How does an antibody grip a surface where acidic side chains, aromatic rings and stretches of bare loop backbone lie side by side? Polar groups that lose their water need new hydrogen-bond partners, while nonpolar ones need a close fit. This site on a META domain-containing protein from a Bacteroidota bacterium poses both problems.

The target sequence is: MKKYLTIIISAFILSSNAQPVLKDVTWVLLKIEDKAAKTCLTISHDHSVLLFEDSTYAGYGCDAFSGRYKINGNKINFIGGMSITNAGCSNPEDYTAEDYIMKNFIQLEYKIVDDNLILNKDDNVIFTFVKRAKKKKGNKHNKHNK

The starting antibody Fv is: VH: QVQLVQSGAEVKKPGASVKVSCKASGYTFTSLYIHWVRQAPGQGLEYMGWIKAKDGDTNYAQKFQGRVTMTRDTSISTVYMEVRRLRSDDTAVYYCATRLSHYLVWGQGTLVTVSS VL: DIVMTQSPSSLSASVGDRVTITCRASQNIAIALHWYQHEPGKAPKLLIYAADLLEGGVTSRFSGSGSGTDFTLTISTLQPEDFATYYCLQHWSDLFTFGGGTKVDIK

Predicted starting complex, target first:
């Protein structure tokens, strides 16, 4: 057991398998920064979500979307294309966020800093997600939620 | 906040047509998709399709292809849903709804009664 | 298109009971499933979205689970106000589909 752990441990490989807690967490999209366009889209609600299972991801906001992913070191690869609906959500903020997701969910660096998931495309497009509180903390972030 | 107000109840004979209106307010109309759902007495909810307010593009559930037409008038922020060649089993409450994010905002419903 | 098979079609239960309702999709719909409560004379009320996320303002007695093809709505402790019909709704395709509904009668 110790010998396998030593052989498998490069700090990088152990870091990717140390389970930054992607799974079983509802990630709520907070904002998207686009350095080239010099824009920051701040999401005005808490209903745009991303979830990870063992090898699949799924999200919901304007449309539902899903696909497969793999972790390799500090990189997350969204593989095999994305399935996405076109059922007509009437929120242009969400359409814009969805467009960024469709275009950039290919290979991203990821990290977790305090309850935030940061997905980074080439230091240019940066997605920030917050961990959704499942308890009765209320919607003070979205006081304003409805 | 978006609000949907539908036209009033209608009584029709078999073979006729009915046209139900749905007026939207409190949001940019041309960014809306309007969905239509009906419920016959004692039956479940049945999805009919949608119309995109911006350009009038439509998509109908297979059961309603060829009998349902949806149109819109952007100048009065209103969508219309027409059912042709009515049968007694088209008696239902018809709802319009719009999806903002993950949820639907519903109109109040319009009862259409088809009887001889 | 996508068929949603909901069961049971009806049930009777006492206040305080745990109630479980299921939906099965005819194909994989990932997490694109919502649960609605519908009372006669009212618009449908969203309870659960994206399979297991509780809508704001909805009591935590309601919970959802599942992904892919099999989904469950649970009412942990049935209350008199939960007398209603419950529907699942898939959002996976361009055209939504409701399950057949589950009428919950409270003794």
């Amino acid at each position: 057991m110790k010998k396998y752990l030593t052989i498998i441990i490069s700090a990088f490989i152990l870091s990717s398998n140390a389970q930054p807690v992607l799974k079983d967490v509802t990630w709520v999209l907070l904002k998207i920064e686009d350095k080239a366009a010099k824009t920051c889209l701040t999401i005005s609600h808490d209903h745009s979500v991303l979830l990870f299972e063992d090898s699949t991801y799924a999200g919901y906001g304007c449309d539902a979307f899903s696909g497969r992913y793999k972790i390799n070191g500090n990189k997350i690869n969204f593989i095999g294309g994305m399935s996405i609906t076109n059922a007509g959500c009437s929120n242009p903020e969400d359409y814009t966020a969805e467009d960024y997701i469709m275009k950039n969910f290919i290979q991203l660096e990821y990290k977790i800093v305090d309850d935030n998931l940061i997905l980074n495309k080439d230091d240019n497009v940066i997605f920030t997600f917050v961990k959704r509180a499942k308890k009765k903390k209320g919607n003070k972030h979205n006081k304003h939620n409805k | 906040q978006v609000q949907l107000v539908q036209s009033g109840a209608e009584v029709k004979k078999p073979g006729a047509s009915v046209k139900v209106s749905c007026k939207a307010s409190g949001y940019t109309f041309t960014s809306l998709y309007i969905h239509w759902v009906r419920q016959a007495p004692g039956q479940g909810l049945e999805y009919m399709g949608w119309i995109k307010a911006k350009d009038g593009d439509t998509n109908y559930a297979q059961k309603f292809q060829g009998r349902v037409t949806m149109t819109r008038d952007t100048s009065i922020s209103t969508v219309y849903m027409e059912v042709r060649r009515l049968r007694s089993d088209d008696t239902a409450v018809y709802y319009c709804a719009t999806r903002l994010s993950h949820y639907l905002v519903w109109g109040q419903g319009t009862l259409v009664t088809v009887s001889s | 298109d996508i068929v949603m098979t909901q069961s049971p079609s009806s049930l009777s239960a006492s206040v305080g009971d745990r109630v479980t309702i299921t939906c099965r999709a005819s194909q994989n719909i990932a997490i694109a499933l919502h649960w609605y409560q519908h009372e006669p004379g009212k618009a449908p009320k969203l309870l659960i979205y994206a399979a297991d996320l509780l809508e704001g303002g909805v009591t935590s007695r309601f919970s959802g689970s599942g992904s892919g093809t099999d989904f469950t709505l649970t009412i942990s402790t049935l209350q008199p106000e939960d007398f209603a019909t419950y529907y699942c709704l898939q959002h996976w395709s361009d055209l939504f589909t409701f399950g057949g509904g589950t009428k919950v009668d409270i003794k």

Every structure and binding effect here is computed rather than measured. Each mutant is made from the best design so far, the template, and compared with it. Antibody residues are marked heavy or light, and all others belong to the target. Numbering runs sequentially along each chain.

We begin with light Ile31→Tyr in CDR-L1, where the isoleucine rests against the target's Ala58. The mutation is predicted to weaken affinity, so the template stays. The mutant cannot be placed reliably on the target, which leaves crowding by the larger ring as only a guess.

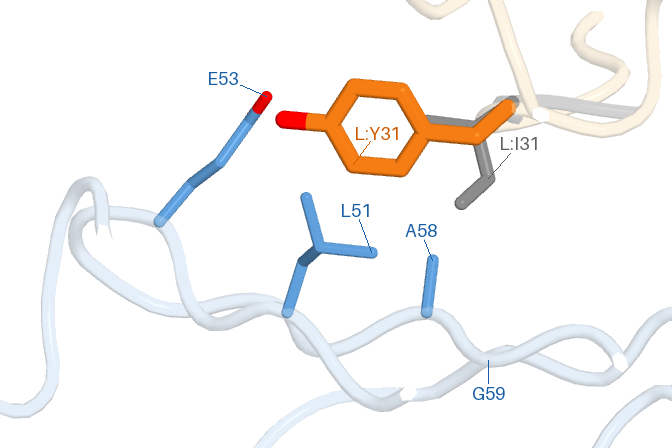
Light Ile31→Tyr laid onto the template's pose near Leu51, Glu53 and Ala58, with the old side chain gray, the new one orange and target residues blue. Here and below, any dashes link polar atoms that lie close in one sampled model; the discussion ignores those that don't recur across predictions.

Light Tyr49→His changes a framework residue that lies against Tyr60. Against the template, modelled binding is stronger, and the mutation is carried forward. The histidine only grazes Asp46. Elsewhere, heavy Arg99 trades its salt bridge with Asp63 for a hydrogen bond to the Gly61 backbone and contact with Cys89, while light Ala50 leaves Tyr60. The smaller ring may let the whole interface settle differently.

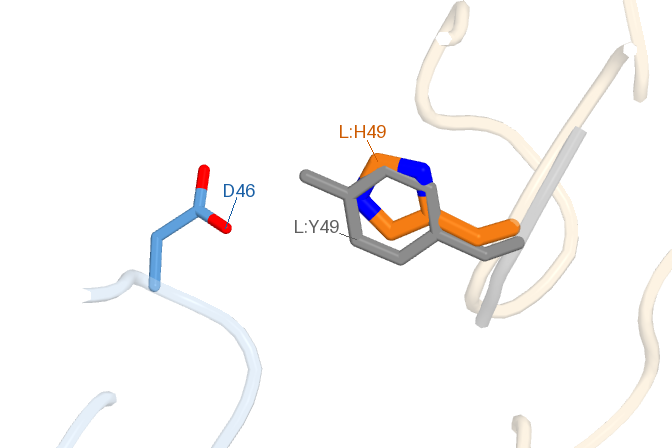
Light Tyr49→His beside Asp46, with the old binder laid onto the new pose.

Light Ile31→Tyr is now tried on this new template, where the isoleucine touches Val49. Relative to the template, it makes a far poorer predicted binder and is dropped. Again no trustworthy pose emerges, but losses in both backgrounds suggest that tyrosine is too bulky or too polar here.

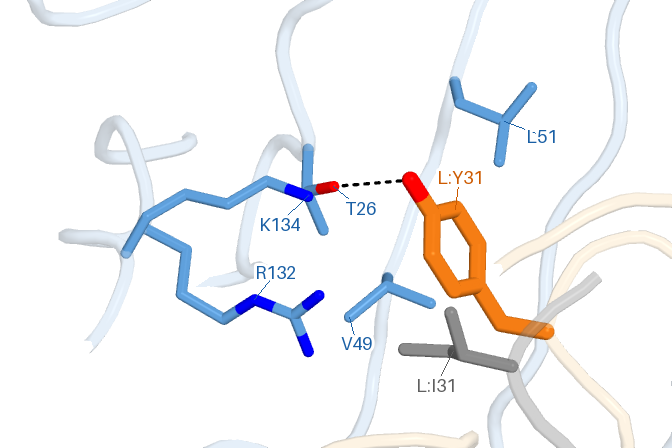
Light Ile31→Tyr among Thr26, Val49, Leu51, Arg132 and Lys134.

Light Asn28→Arg replaces a CDR-L1 residue that just brushes Glu53. Our model suggests that this enhances recognition, and the mutant becomes the template. The arginine forms a salt bridge with Glu53, and heavy Arg99 gains packing against Cys62. A long, positive side chain probably reaches a carboxylate that the short, neutral amide could hardly use.

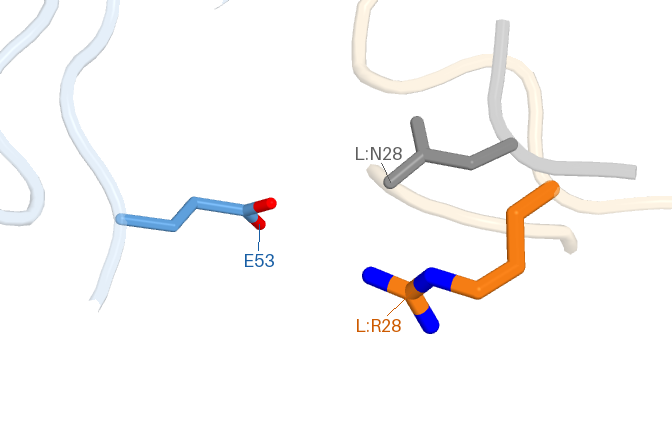
Light Asn28→Arg beside Glu53.

The next mutant pairs heavy Leu100→Phe with light Asp94→Phe. The leucine, in CDR-H3, contacts Ser90 and hydrogen-bonds to Asn91 through its own backbone. The aspartate, in CDR-L3, sits against Asn86 and hydrogen-bonds to that residue's backbone. This variant is expected to bind far worse and is discarded. With no dependable pose and both mutations made together, we cannot assign the loss to either.

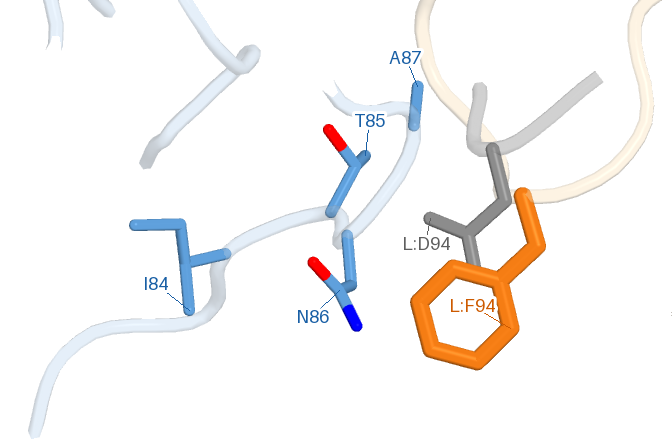
Light Asp94→Phe near Ile84, Thr85, Asn86 and Ala87.

Heavy Leu100→Gln with light Asp94→Gln puts polar amides at the same positions, facing Ser90 and Asn86 respectively. The pair sharply weakens predicted affinity, and the template stands. The pose is again uncertain. Since both aromatic and polar replacements fare badly, at least one original residue probably supplies a specific fit.

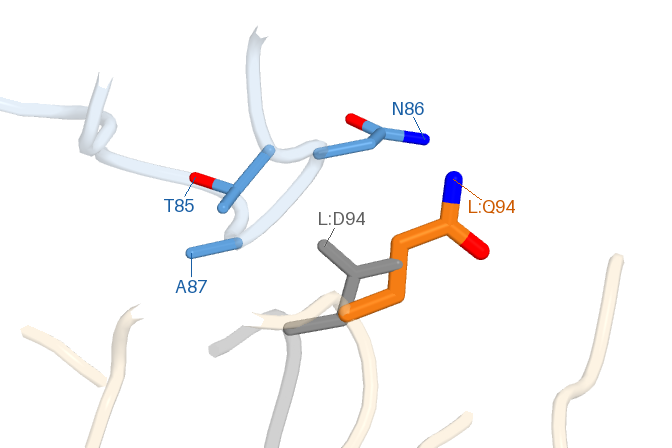
Light Asp94→Gln near Thr85, Asn86 and Ala87.

Heavy Tyr33→Leu alters CDR-H1. The tyrosine hydrogen-bonds to Asn86, lies along Asn86, Gly88 and Cys89, and bonds to Ser90 through its backbone. Compared with the template, computed binding is weaker, so tyrosine stays. Leucine touches only Ala87. Heavy Lys52 picks up a bond to Asn86, but heavy His35 loses Gly88 and heavy Arg99 loses its bond to Ala87. A flat ring with a hydroxyl seems to suit this loop better than a branched hydrocarbon.

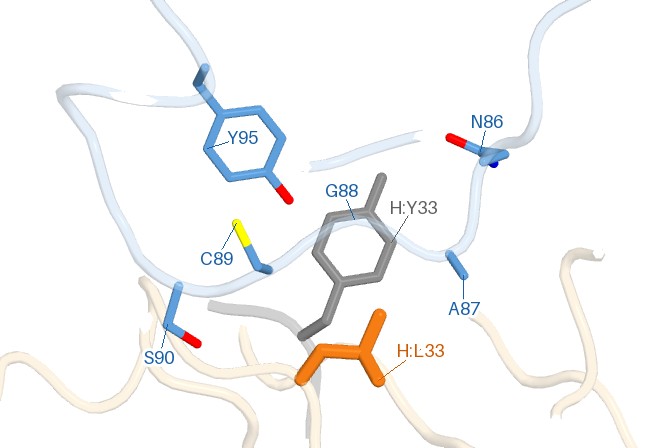
Heavy Tyr33→Leu with the target loop from Asn86 to Ser90 and with Tyr95.

Heavy Ser31→Gly removes a CDR-H1 side chain at a position in marginal contact with Ser90. Relative to the template, it makes a roughly equivalent binder in the prediction and is not adopted. The glycine backbone hydrogen-bonds to Ser90, and the serine side chain appears to add little.

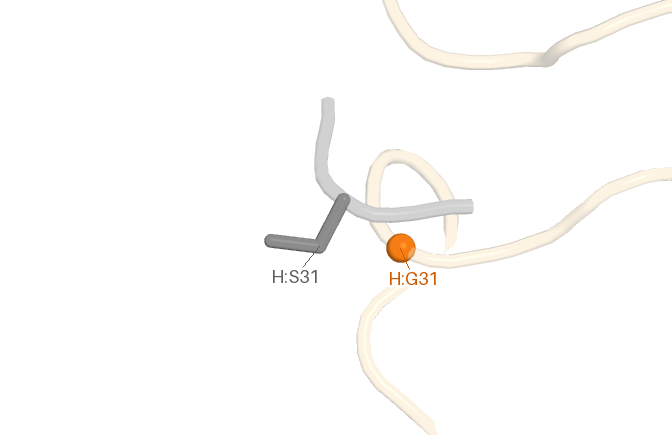
Heavy Ser31→Gly, with no target residue near enough to draw.

Light Asp94→Leu changes the partner of the Asn86 backbone on its own. Our model suggests that this greatly hinders recognition, and the aspartate is retained. No reliable pose is found. Leucine branches like aspartate, but its side chain cannot hydrogen-bond, so lost polarity is a likely cause. This position alone could explain the earlier double mutants, which leaves the role of heavy Leu100 unresolved.

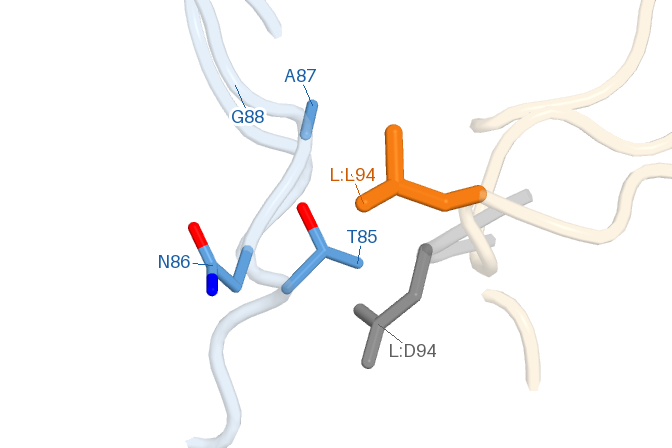
Light Asp94→Leu near Thr85, Asn86, Ala87 and Gly88.

Light Asp94→Glu keeps the charge beside Asn86 and adds a methylene. The variant is predicted to bind worse and is set aside. Glutamate still touches Asn86 but misses its backbone, while heavy His35 loses packing with Gly88 and heavy Arg99 its bond to Ala87. Charge is apparently not enough, and the carboxylate may need aspartate's shorter reach.

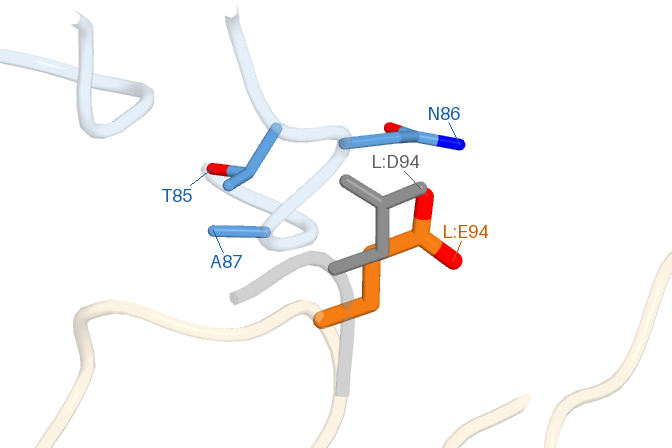
Light Asp94→Glu near Thr85, Asn86 and Ala87.

Light Ile29→Val trims a CDR-L1 residue that has no lasting contact with the target. The mutation improves predicted affinity and joins the template. Valine makes no steady contact either. However, light Ala50 now packs against Tyr60 and bonds to it through its own backbone, and heavy Ser101 meets His45. Hydrogen bonds from heavy Arg99 to Ala87 and from heavy His102 to His47 are lost. The benefit is presumably indirect, perhaps a shift in how the loops sit.

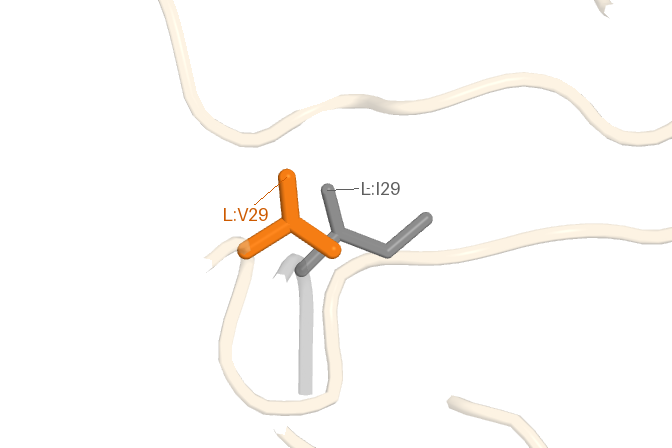
Light Ile29→Val, with no target residue near enough to draw.

Heavy Leu32→Phe comes together with heavy His102→Asn. The leucine, in CDR-H1, skims Ser90, while the histidine, in CDR-H3, leans on His47 and bonds to it through its own backbone. Against the template, modelled binding is stronger, and both mutations are kept. The new residues make the same contacts as the old. Elsewhere, heavy Tyr27 reaches Pro92, heavy Arg99 regains its bond to Ala87, and light Leu53 leaves Thr26. These shifts do not clearly explain the gain, and neither mutation can be credited alone.

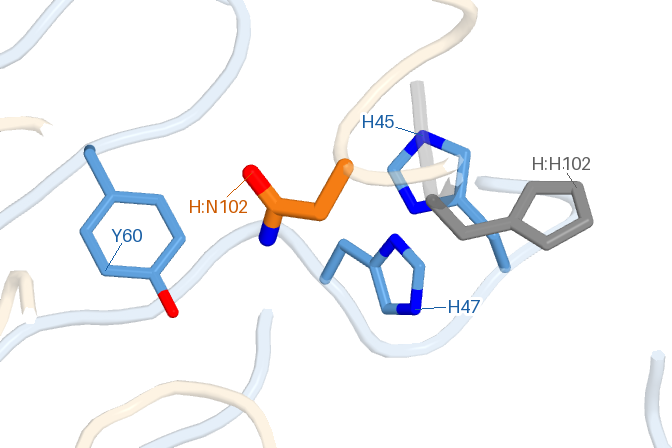
Heavy His102→Asn near His45, His47 and Tyr60.

Heavy Arg99→Thr shortens a CDR-H3 residue that hydrogen-bonds to the backbones of Cys62 and Ala87, rests on Cys89, and pairs backbone to backbone with Ser90. Relative to the template, it makes a far poorer predicted binder, so arginine remains. The mutant has no convincing pose. Threonine is probably too short to bridge these target loops.

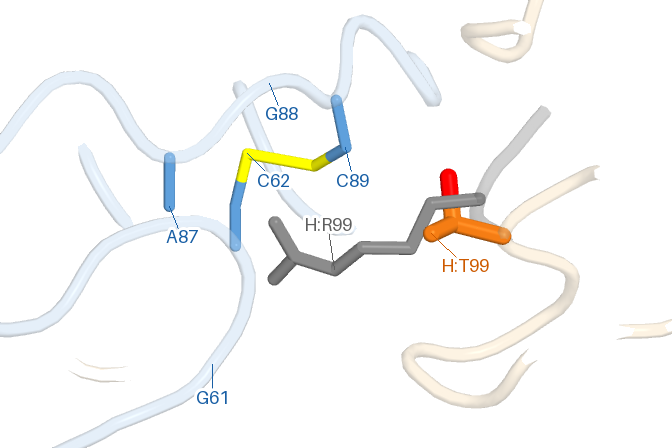
Heavy Arg99→Thr among Gly61, Cys62, Ala87, Gly88 and Cys89.

Heavy Asn102→Gly strips the side chain from a residue that packs against His47 and bonds to it through its backbone. Our model suggests that recognition is essentially unaffected, and the template is unchanged. Glycine only brushes the target's His47, Gly61 and Asp94, but the backbone of heavy Ser101 now bonds to His47. Heavy Phe32 and light Phe96 gain packing, while light His34 loses Tyr60 and heavy Arg99 its bond to Ala87. The gains and losses plausibly cancel.

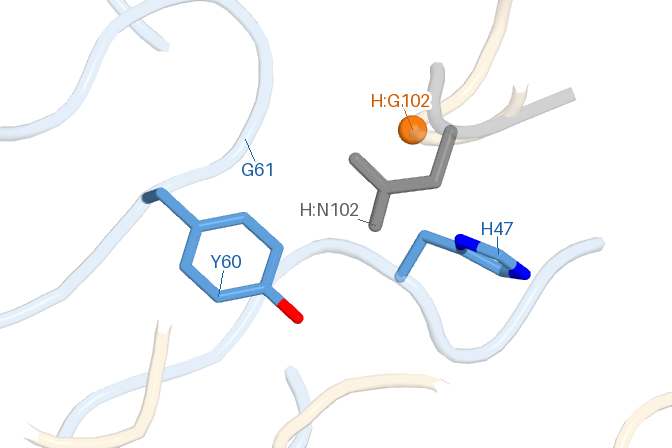
Heavy Asn102→Gly near His47, Tyr60 and Gly61.

The best design carries light Asn28→Arg, light Ile29→Val, light Tyr49→His, heavy Leu32→Phe and heavy His102→Asn. It is predicted to bind far better than the starting antibody, with moderate confidence in the modelled interface.

Its sequence is: VH: QVQLVQSGAEVKKPGASVKVSCKASGYTFTSFYIHWVRQAPGQGLEYMGWIKAKDGDTNYAQKFQGRVTMTRDTSISTVYMEVRRLRSDDTAVYYCATRLSNYLVWGQGTLVTVSS VL: DIVMTQSPSSLSASVGDRVTITCRASQRVAIALHWYQHEPGKAPKLLIHAADLLEGGVTSRFSGSGSGTDFTLTISTLQPEDFATYYCLQHWSDLFTFGGGTKVDIK

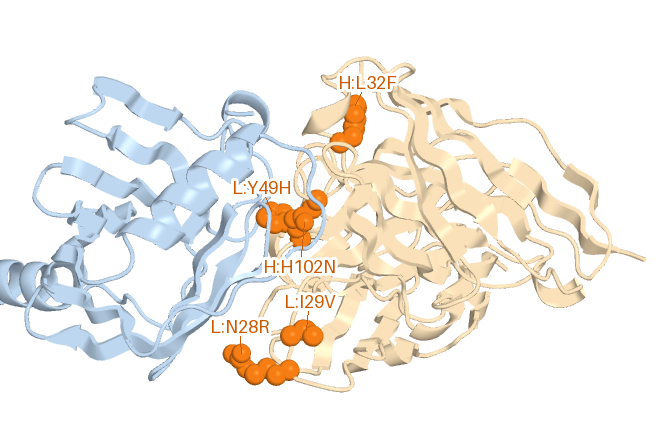
The final complex, with the target pale blue, the binder pale orange and side chains that differ from the start as orange spheres.

The predictions favor a binder that offers precisely placed polar partners to the target loop from Asn86 to Ser90. That means a long arginine at heavy 99, a tyrosine at heavy 33 and a short carboxylate at light 94. They also favor arginine at light 28, opposite Glu53, and histidine at light 49, which in the final model engages Asp46, His47 and Tyr60. Valine at light 29 seems to help from behind the contact surface.

The side chains at heavy 31 and heavy 102 appear to matter less, since each gives way to glycine with little predicted change. The predictions argue against tyrosine at light 31, where isoleucine fits against Thr26 and Leu51, and against leucine at heavy 33, threonine at heavy 99, or a longer or nonpolar side chain at light 94.